# Two Helices on a Greasy, Lysine-Flanked Surface of Choline Kinase

## The chemical problem

The target is choline kinase from Mesangiospermae, in a sequence that may be only one domain of the enzyme. Choline kinase attaches phosphate to choline, an early step in making the membrane lipid phosphatidylcholine.

Target sequence: MIDEENSSITFIDYEFASHNHIAYDLAYHFCEMEADYHSDNPHVIHYSKYPGLEERQRFIYIYLSSDGKKPSNIEVEQLVNVAEKYTLACHLFYGLWGLLWNAIRTADFDCKEYARQRLEQYWSKKITLLDSSSIISQNGICQ

The surface in question is mostly helical and rich in nonpolar side chains: Leu88, Ala89, Leu92, Phe93, Leu96, Leu99 and Leu100, with the aromatic rings of Tyr24, Tyr86, Trp97, Tyr122 and Trp123. Two lysines, Lys85 and Lys126, bring positive charge, and Asn20 and His21 add polar character. A binder must cover the greasy part while giving the charged and polar groups suitable partners.

The starting binder is a 63-residue minibinder that lays two helices, joined by a loop, on this surface.

Starting binder sequence: SEAAELRALYERLSRDADEVVRGLAEDADPSGPEAVRRIRRTGRVLLRLFLAYIERLEREARQ

Backbone model:
Amino acid sequence: MIDEENSSITFIDYEFASHNHIAYDLAYHFCEMEADYHSDNPHVIHYSKYPGLEERQRFIYIYLSSDGKKPSNIEVEQLVNVAEKYTLACHLFYGLWGLLWNAIRTADFDCKEYARQRLEQYWSKKITLLDSSSIISQNGICQ
Amino acid sequence: SEAAELRALYERLSRDADEVVRGLAEDADPSGPEAVRRIRRTGRVLLRLFLAYIERLEREARQ
């Protein structure tokens, strides 16, 4: 039965249009800041354009303030951390997407190299997130 | 071969997808468990399609 596969393809399209996933929307935004699809090499990911911690905190503070309320420092920090974990998922999705489109389509966009870059970001960020979580959990005596 | 390399990548990414979903589920977020379920489902769909492509390459290589 292919209905679940079609349903799952529709789910992917829904994820791009959904606004009920705040952390995912933020992660998507931060990941897209690394790309310049209108450049001469639209597949190239500019790793240095990923916003640093202070920039992400400021963006999230403004985002949470849009309804006129001031978020607490704890709320901002929590959403920053959750958004980073959703960024990990975004890199994985972009990588898998590039692998699939490289297989299916002949296009000017270098999907294979795009996928390689995104998967490299995924594995690098995964190590950073796991090491930080593991270190914090096990090493409470950090000086 | 390309098919063999992609299959090894598939196996690695499949393990990684499970770890990502588990990590998201351990942290509370404003969207709650629904967001985690959607991410899990998306990952499963992409991986299933990727595996189907790999299996097609393996069949074609035998012809």

Its first helix sets Leu13 and Val20 against nonpolar target residues, while Asp16 and Glu19 form salt bridges with the target's Lys126 and Asp27 forms one with Lys85. Its second helix contributes a run of nonpolar residues from Ala35 to Tyr53. Structures and outcomes here are both computed, so every effect on binding is a prediction from models, not a measurement.

## The loop and the middle of the first helix

The first design carries P33D, in the binder's loop. It is favored by the calculation and becomes the running best. Neither Pro33 nor Asp33 makes a steady contact with the target, and a few contacts elsewhere are lost, including Leu13 on the target's Trp123. The contacts therefore don't explain the gain.

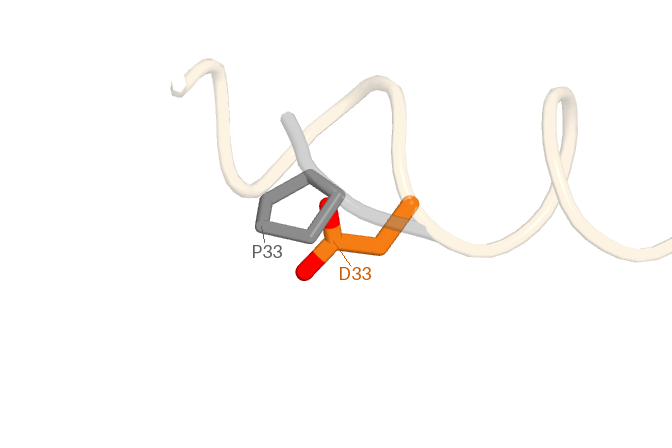
Close-up of P33D, with the old side chain gray and the new one orange; target residues would be blue, but none is close enough to be drawn. Here and below, any dashes link polar atoms that lie close in one sampled model; the discussion ignores those that don't recur across predictions.

The next replacement is G23I, on the binder's first helix. Predicted affinity increases by a large margin, and Ile23 is carried forward. Gly23 has no side chain and makes no steady contact; Ile23 packs against the target's Leu88. The likely reason is the added nonpolar surface, placed against a nonpolar neighbor. Nearby, Asp16 also gains a hydrogen bond from its backbone to Tyr122.

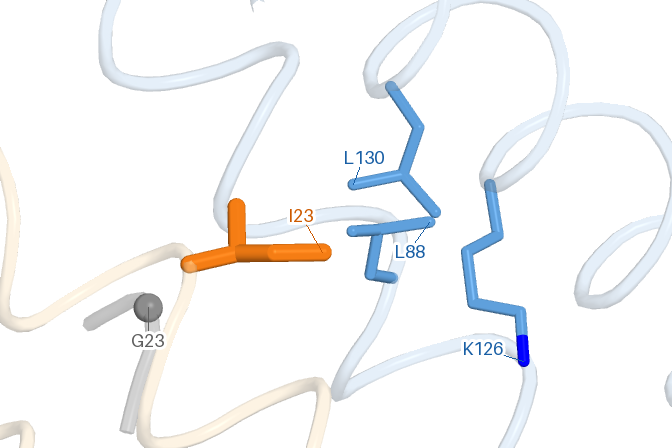
Close-up of G23I with the target's Leu88, Lys126 and Leu130.

## Either side of Tyr86

A35P changes a residue at the start of the binder's second helix. It is disfavored by the calculation, so Ala35 stays. Ala35 rests against the target's His21 and Tyr86; Pro35 keeps both and adds Asn20. The contacts look no poorer, so the cost may lie in the binder itself, since proline restricts the backbone.

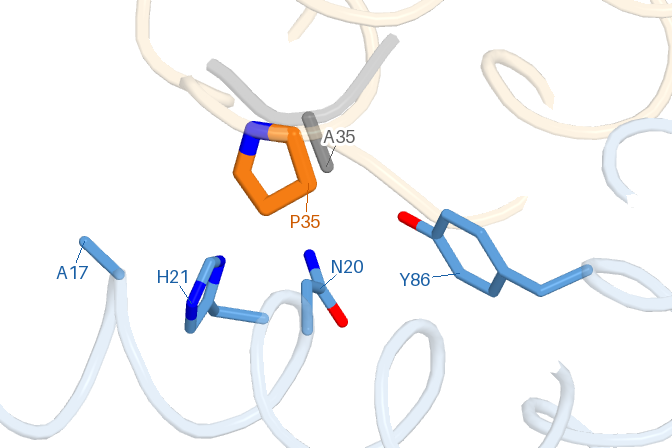
Close-up of A35P with the target's Ala17, Asn20, His21 and Tyr86.

On the first helix, L24A trims a side chain that also reaches Tyr86. Predicted affinity decreases, and the running best is unchanged. Leu24 packs against the target's Lys85 and Tyr86, whereas Ala24 touches only Tyr86. Glu26 picks up a salt bridge with Lys85, but this doesn't rescue the design. Lost nonpolar contact is the probable cause.

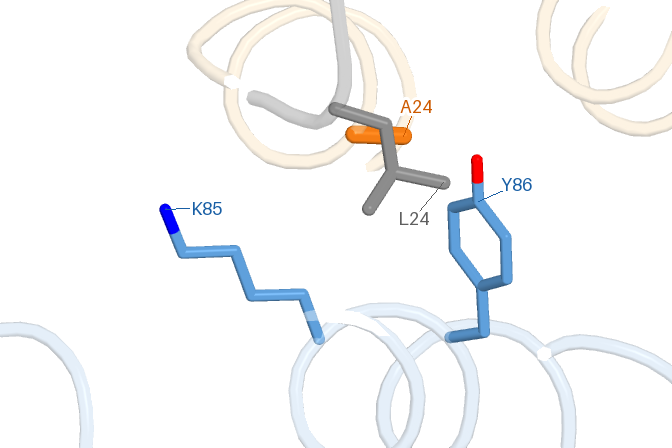
Close-up of L24A with the target's Lys85 and Tyr86.

L24W goes the other way in size at the same position. The calculation disfavors it strongly, and Leu24 is retained. The Trp24 side chain hydrogen-bonds to the backbone of the target's Lys85 and packs on Ala89. Meanwhile Val20 loses its contact with Ala89, and Asp16 loses its backbone hydrogen bond to Tyr122. Tryptophan is probably too bulky here, displacing neighbors that were already well placed.

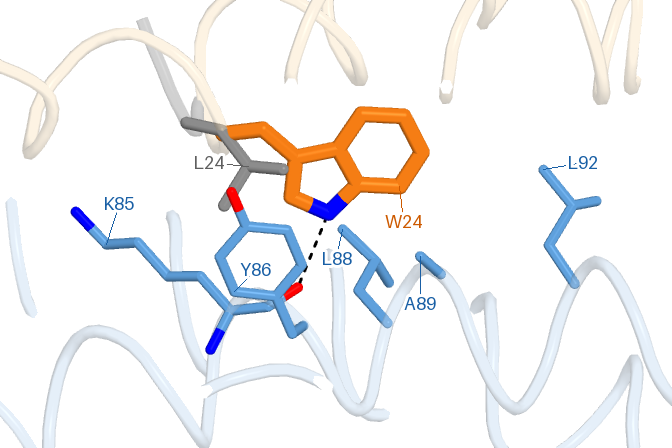
Close-up of L24W with the target's Lys85, Tyr86, Leu88, Ala89 and Leu92.

## The leucine-rich stretch

L49R places a charged side chain on the binder's second helix. Predicted affinity is essentially unchanged, and the running best stays as it was. Leu49 packs against the target's Leu100, and so does Arg49. The long nonpolar part of arginine's side chain may be enough to preserve that contact.

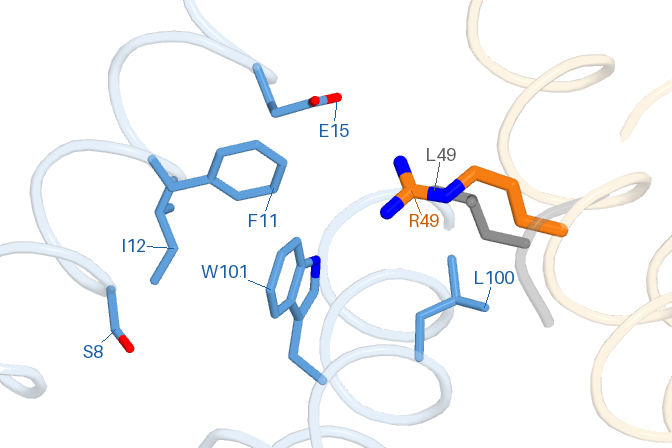
Close-up of L49R with the target's Ser8, Phe11, Ile12, Glu15, Leu100 and Trp101.

The following design combines L13V on the first helix with V45S and L47K on the second. Predicted affinity falls sharply, and none of the three is kept. In the running best, Leu13 packs on the target's Leu96 and Leu119, Val45 on Ile12, and Leu47 on Leu96. The model of the changed design isn't reliable enough to read its new contacts. Putting polar and charged groups into a nonpolar area may contribute, but the three effects can't be separated.

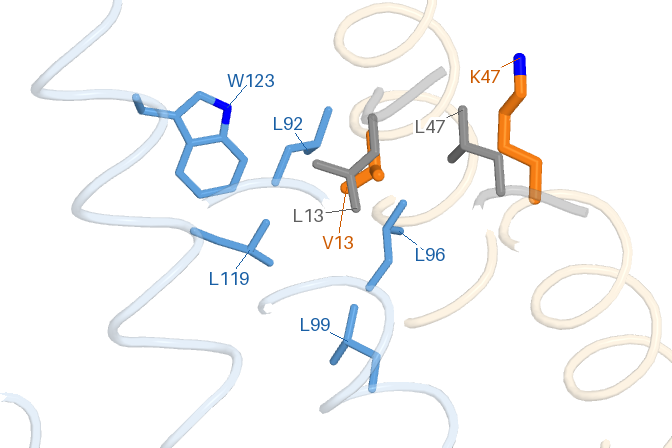
Close-up of L13V and L47K with the target's Leu92, Leu96, Leu99, Leu119 and Trp123.

Y53R sits further along the second helix. The calculation sees no meaningful difference, so Tyr53 remains. Tyr53 packs on the target's Ala103; Arg53 gives that up for a salt bridge with Glu5 and a hydrogen bond to Asn102. The new polar contacts perhaps offset the lost packing.

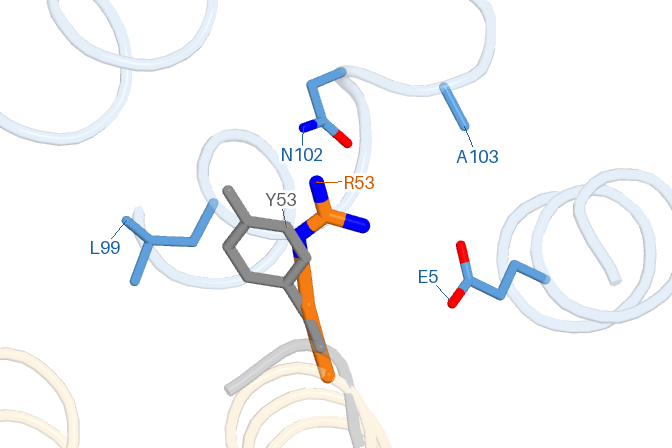
Close-up of Y53R with the target's Glu5, Leu99, Asn102 and Ala103.

## From Lys85 across to Phe93

Three replacements come together next: L24V on the first helix, and I39V and F50L on the second. The trio is favored by the calculation and becomes the running best. Val24 keeps Leu24's contacts with the target's Lys85 and Tyr86, and Val39 keeps Ile39's contacts with Tyr24, Tyr86, Ala89 and Phe93. Leu50 stays on Leu99 and adds Leu100. The binder also shifts on the target, and Glu26 gains a salt bridge with Lys85. Better overall fit is a reasonable inference, but no single replacement can claim the gain.

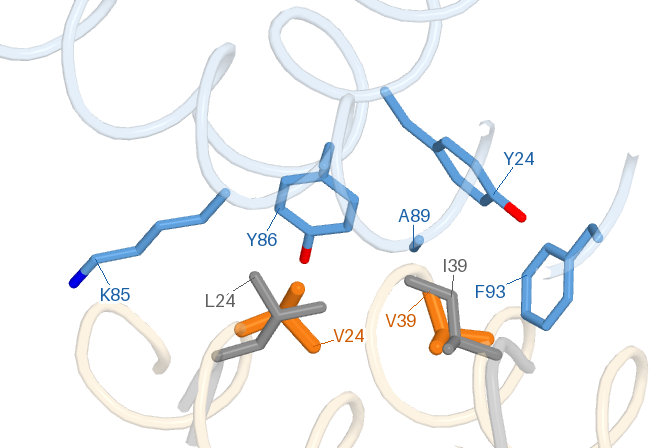
Close-up of I39V and L24V with the target's Tyr24, Lys85, Tyr86, Ala89 and Phe93.

Another trio, E34P, A35P and T42E, alters the second helix. Predicted affinity holds level, and the running best is not replaced. Glu34 packs on the target's His21, a contact Pro34 loses; Pro35 keeps Ala35's contacts with Asn20, His21 and Tyr86. Glu42 stays against Phe93, as Thr42 does, and adds hydrogen bonds to Tyr24 and Tyr28. Those polar contacts may balance the losses, though the combination hides each contribution.

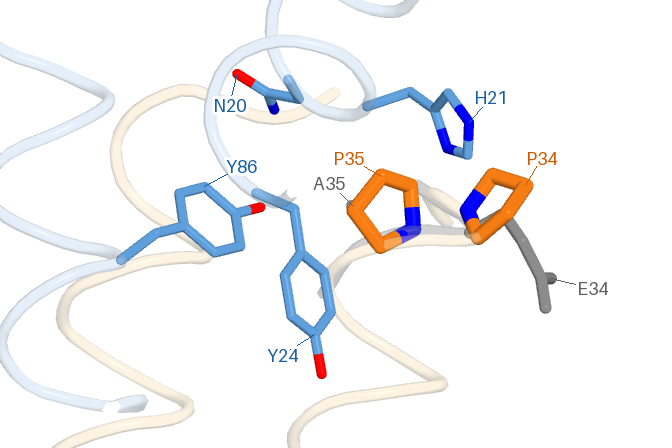
Close-up of A35P and E34P with the target's Asn20, His21, Tyr24 and Tyr86.

T42E is then tested alone. It is neutral in the calculation, and Thr42 stays for now. Glu42 keeps the contact with the target's Phe93 and gains a hydrogen bond to Tyr24, while Leu50 loses its contact with Leu100. This small exchange of polar for nonpolar contact plausibly leaves the balance where it was.

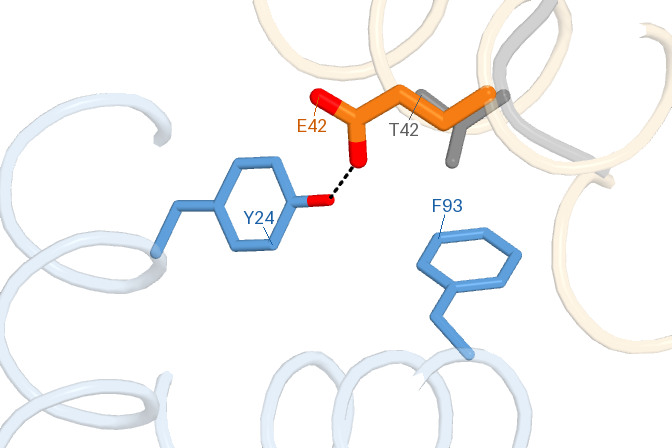
Close-up of T42E with the target's Tyr24 and Phe93.

T42E returns alongside D29P in the loop and R38A and Y53I on the second helix. Predicted affinity increases, and all four replacements are carried forward. Asp29 has no steady contact, whereas Pro29 packs on the target's Ala17. Ala38 only grazes Tyr24, which Arg38 had packed against. Glu42 still packs on Phe93, this time without the hydrogen bond to Tyr24. Ile53 keeps Tyr53's contact with Ala103 and adds Leu100. Extra nonpolar contact from Pro29 and Ile53 may help, but neither is tested alone.

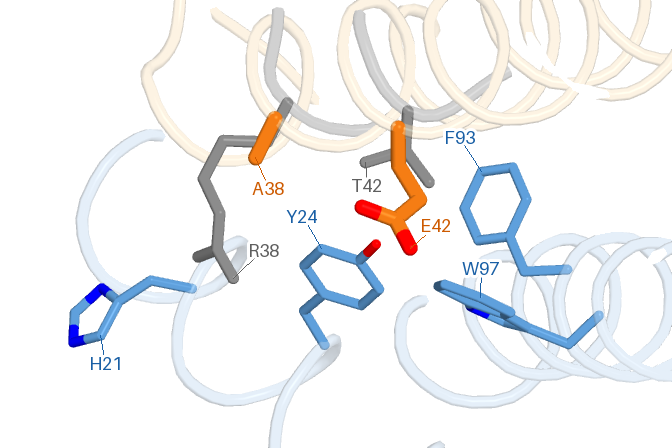
Close-up of T42E and R38A with the target's His21, Tyr24, Phe93 and Trp97.

## Leu46, and back along the first helix

L46P introduces proline within the second helix. Predicted affinity is about the same, and Leu46 stays in the running best. Leu46 packs on the target's Phe93, Leu96, Trp97 and Leu100; Pro46 keeps only Leu96 and Trp97. Proline usually disturbs a helix, so both the chemistry and the lost contacts would suggest a penalty. The contacts don't explain why none appears.

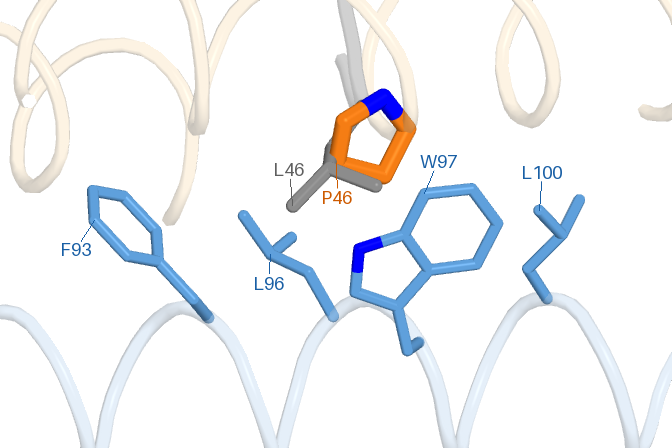
Close-up of L46P with the target's Phe93, Leu96, Trp97 and Leu100.

L9A shortens a side chain near the beginning of the first helix. The calculation registers little change, and Leu9 is retained. Leu9 packs on the target's Leu99, which Ala9 hardly reaches. Arg12 also loses its contact with Trp123. Leu9 probably contributes little in this pose.

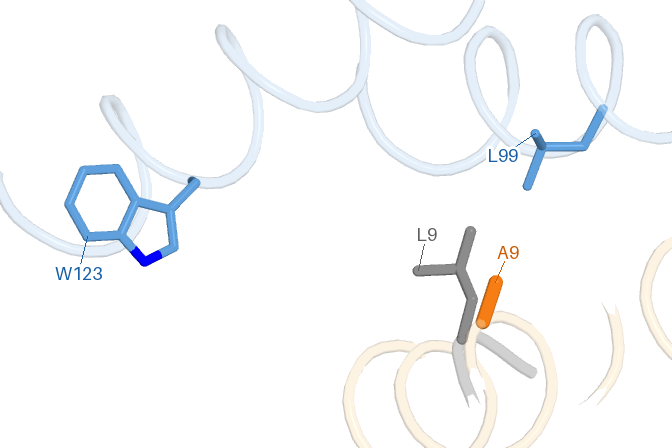
Close-up of L9A with the target's Leu99 and Trp123.

D27F swaps an acid for an aromatic ring near the end of the first helix. It is disfavored by the calculation, and Asp27 remains. Asp27 forms a salt bridge with the target's Lys85, packs on Lys85 and Val82, and hydrogen-bonds to Asn20 through its backbone. Phe27 keeps only the packing on Lys85, and Glu26 loses its own salt bridge with that lysine. The loss of negative charge facing Lys85 is the likeliest reason.

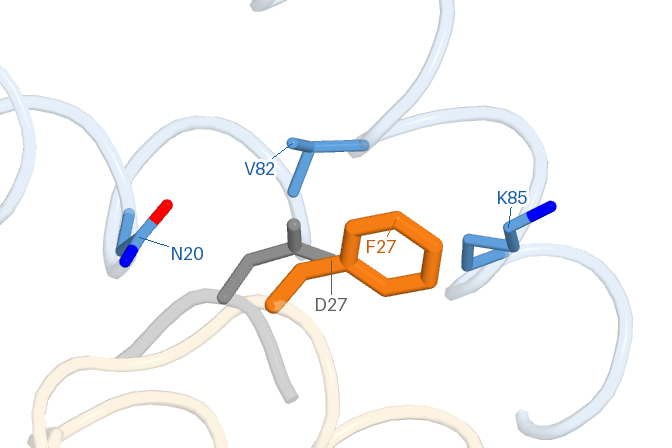
Close-up of D27F with the target's Asn20, Val82 and Lys85.

E19M removes another acid, this one facing the second lysine. Here predicted affinity hardly moves, and the running best keeps Glu19. Glu19 forms a salt bridge with the target's Lys126; Met19 packs against the same residue instead. Contact with the nonpolar part of the lysine side chain may make up for the missing charge pair.

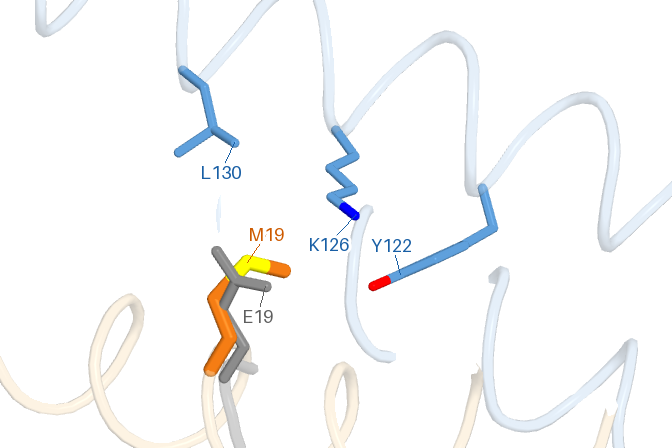
Close-up of E19M with the target's Tyr122, Lys126 and Leu130.

The last design joins E19D, A28V, E42Y and L50F. Predicted affinity decreases, and none of the four is adopted. Asp19 keeps the salt bridge with the target's Lys126, Val28 touches Asn20 as faintly as Ala28 does, and Tyr42 still packs on Phe93. Phe50 keeps Leu99 but loses the Leu100 contact that Leu50 makes. Asp27 and Asp33 also lose contacts with Asn20. Poorer fit around the larger side chains is possible, but the four effects remain entangled.

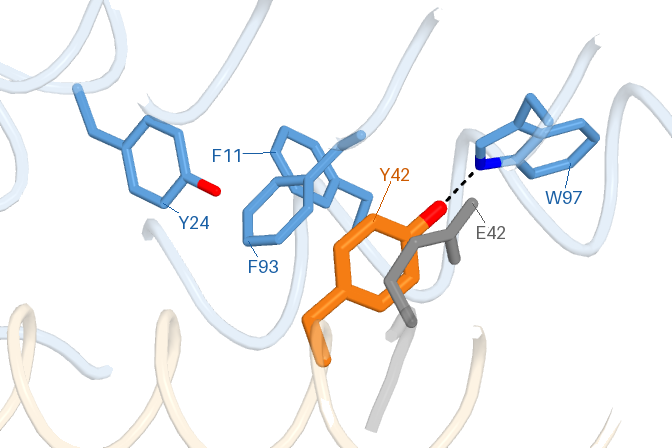
Close-up of E42Y with the target's Phe11, Tyr24, Phe93 and Trp97.

## The best design

The best design is therefore the one that took up D29P, R38A, T42E and Y53I, on top of P33D, G23I, L24V, I39V and F50L. Its predicted affinity is far higher than that of the starting binder, and its modeled interface is confident.

Final binder sequence: SEAAELRALYERLSRDADEVVRIVAEDAPPSGDEAVRAVRREGRVLLRLLLAIIERLEREARQ

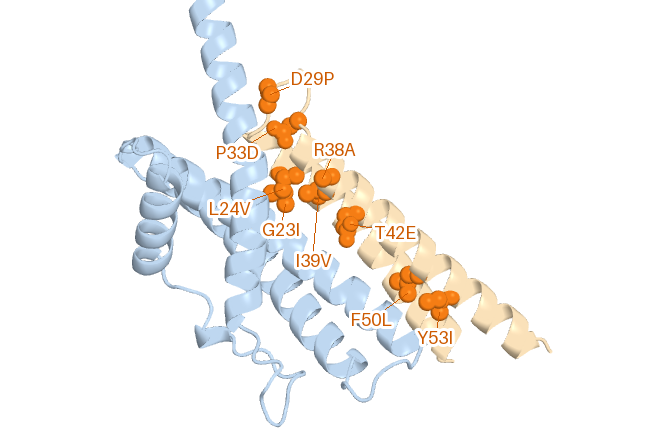
The whole final complex, with the target pale blue, the binder pale orange, and the side chains that differ from the start shown as orange spheres.

## What this target wants from a binder

The predictions favor a nonpolar core flanked by well-placed acids. On the binder's first helix, position 23 calls for a nonpolar side chain: replacing glycine with isoleucine gives the clearest single gain. Position 24, against the target's Lys85 and Tyr86, suits a mid-sized aliphatic residue. Alanine is too small and tryptophan far too large, while valine is accepted within a favorable combination.

Charge matters unevenly. Asp27 is worth keeping opposite the target's Lys85, since phenylalanine there is disfavored. At position 19, opposite Lys126, methionine does as well as glutamate, so a salt bridge isn't essential.

On the second helix, Val39 and Leu50 fit the target's aromatic and leucine-rich surface in the best design, though their separate contributions are unknown. Position 42 tolerates threonine or glutamate beside Phe93; tyrosine appears only in an unfavorable combination. Positions 9, 46, 49 and 53 each tolerate a substantial single change, so they look like places to adjust other properties.

Avoid oversized side chains at position 24, and be wary of proline at position 35, which is disfavored alone though neutral in one combination. Change Leu13, Val45 and Leu47 cautiously: altering them together is strongly disfavored, but which one matters most is unresolved. Asp33 in the loop is favored for reasons the contacts don't reveal.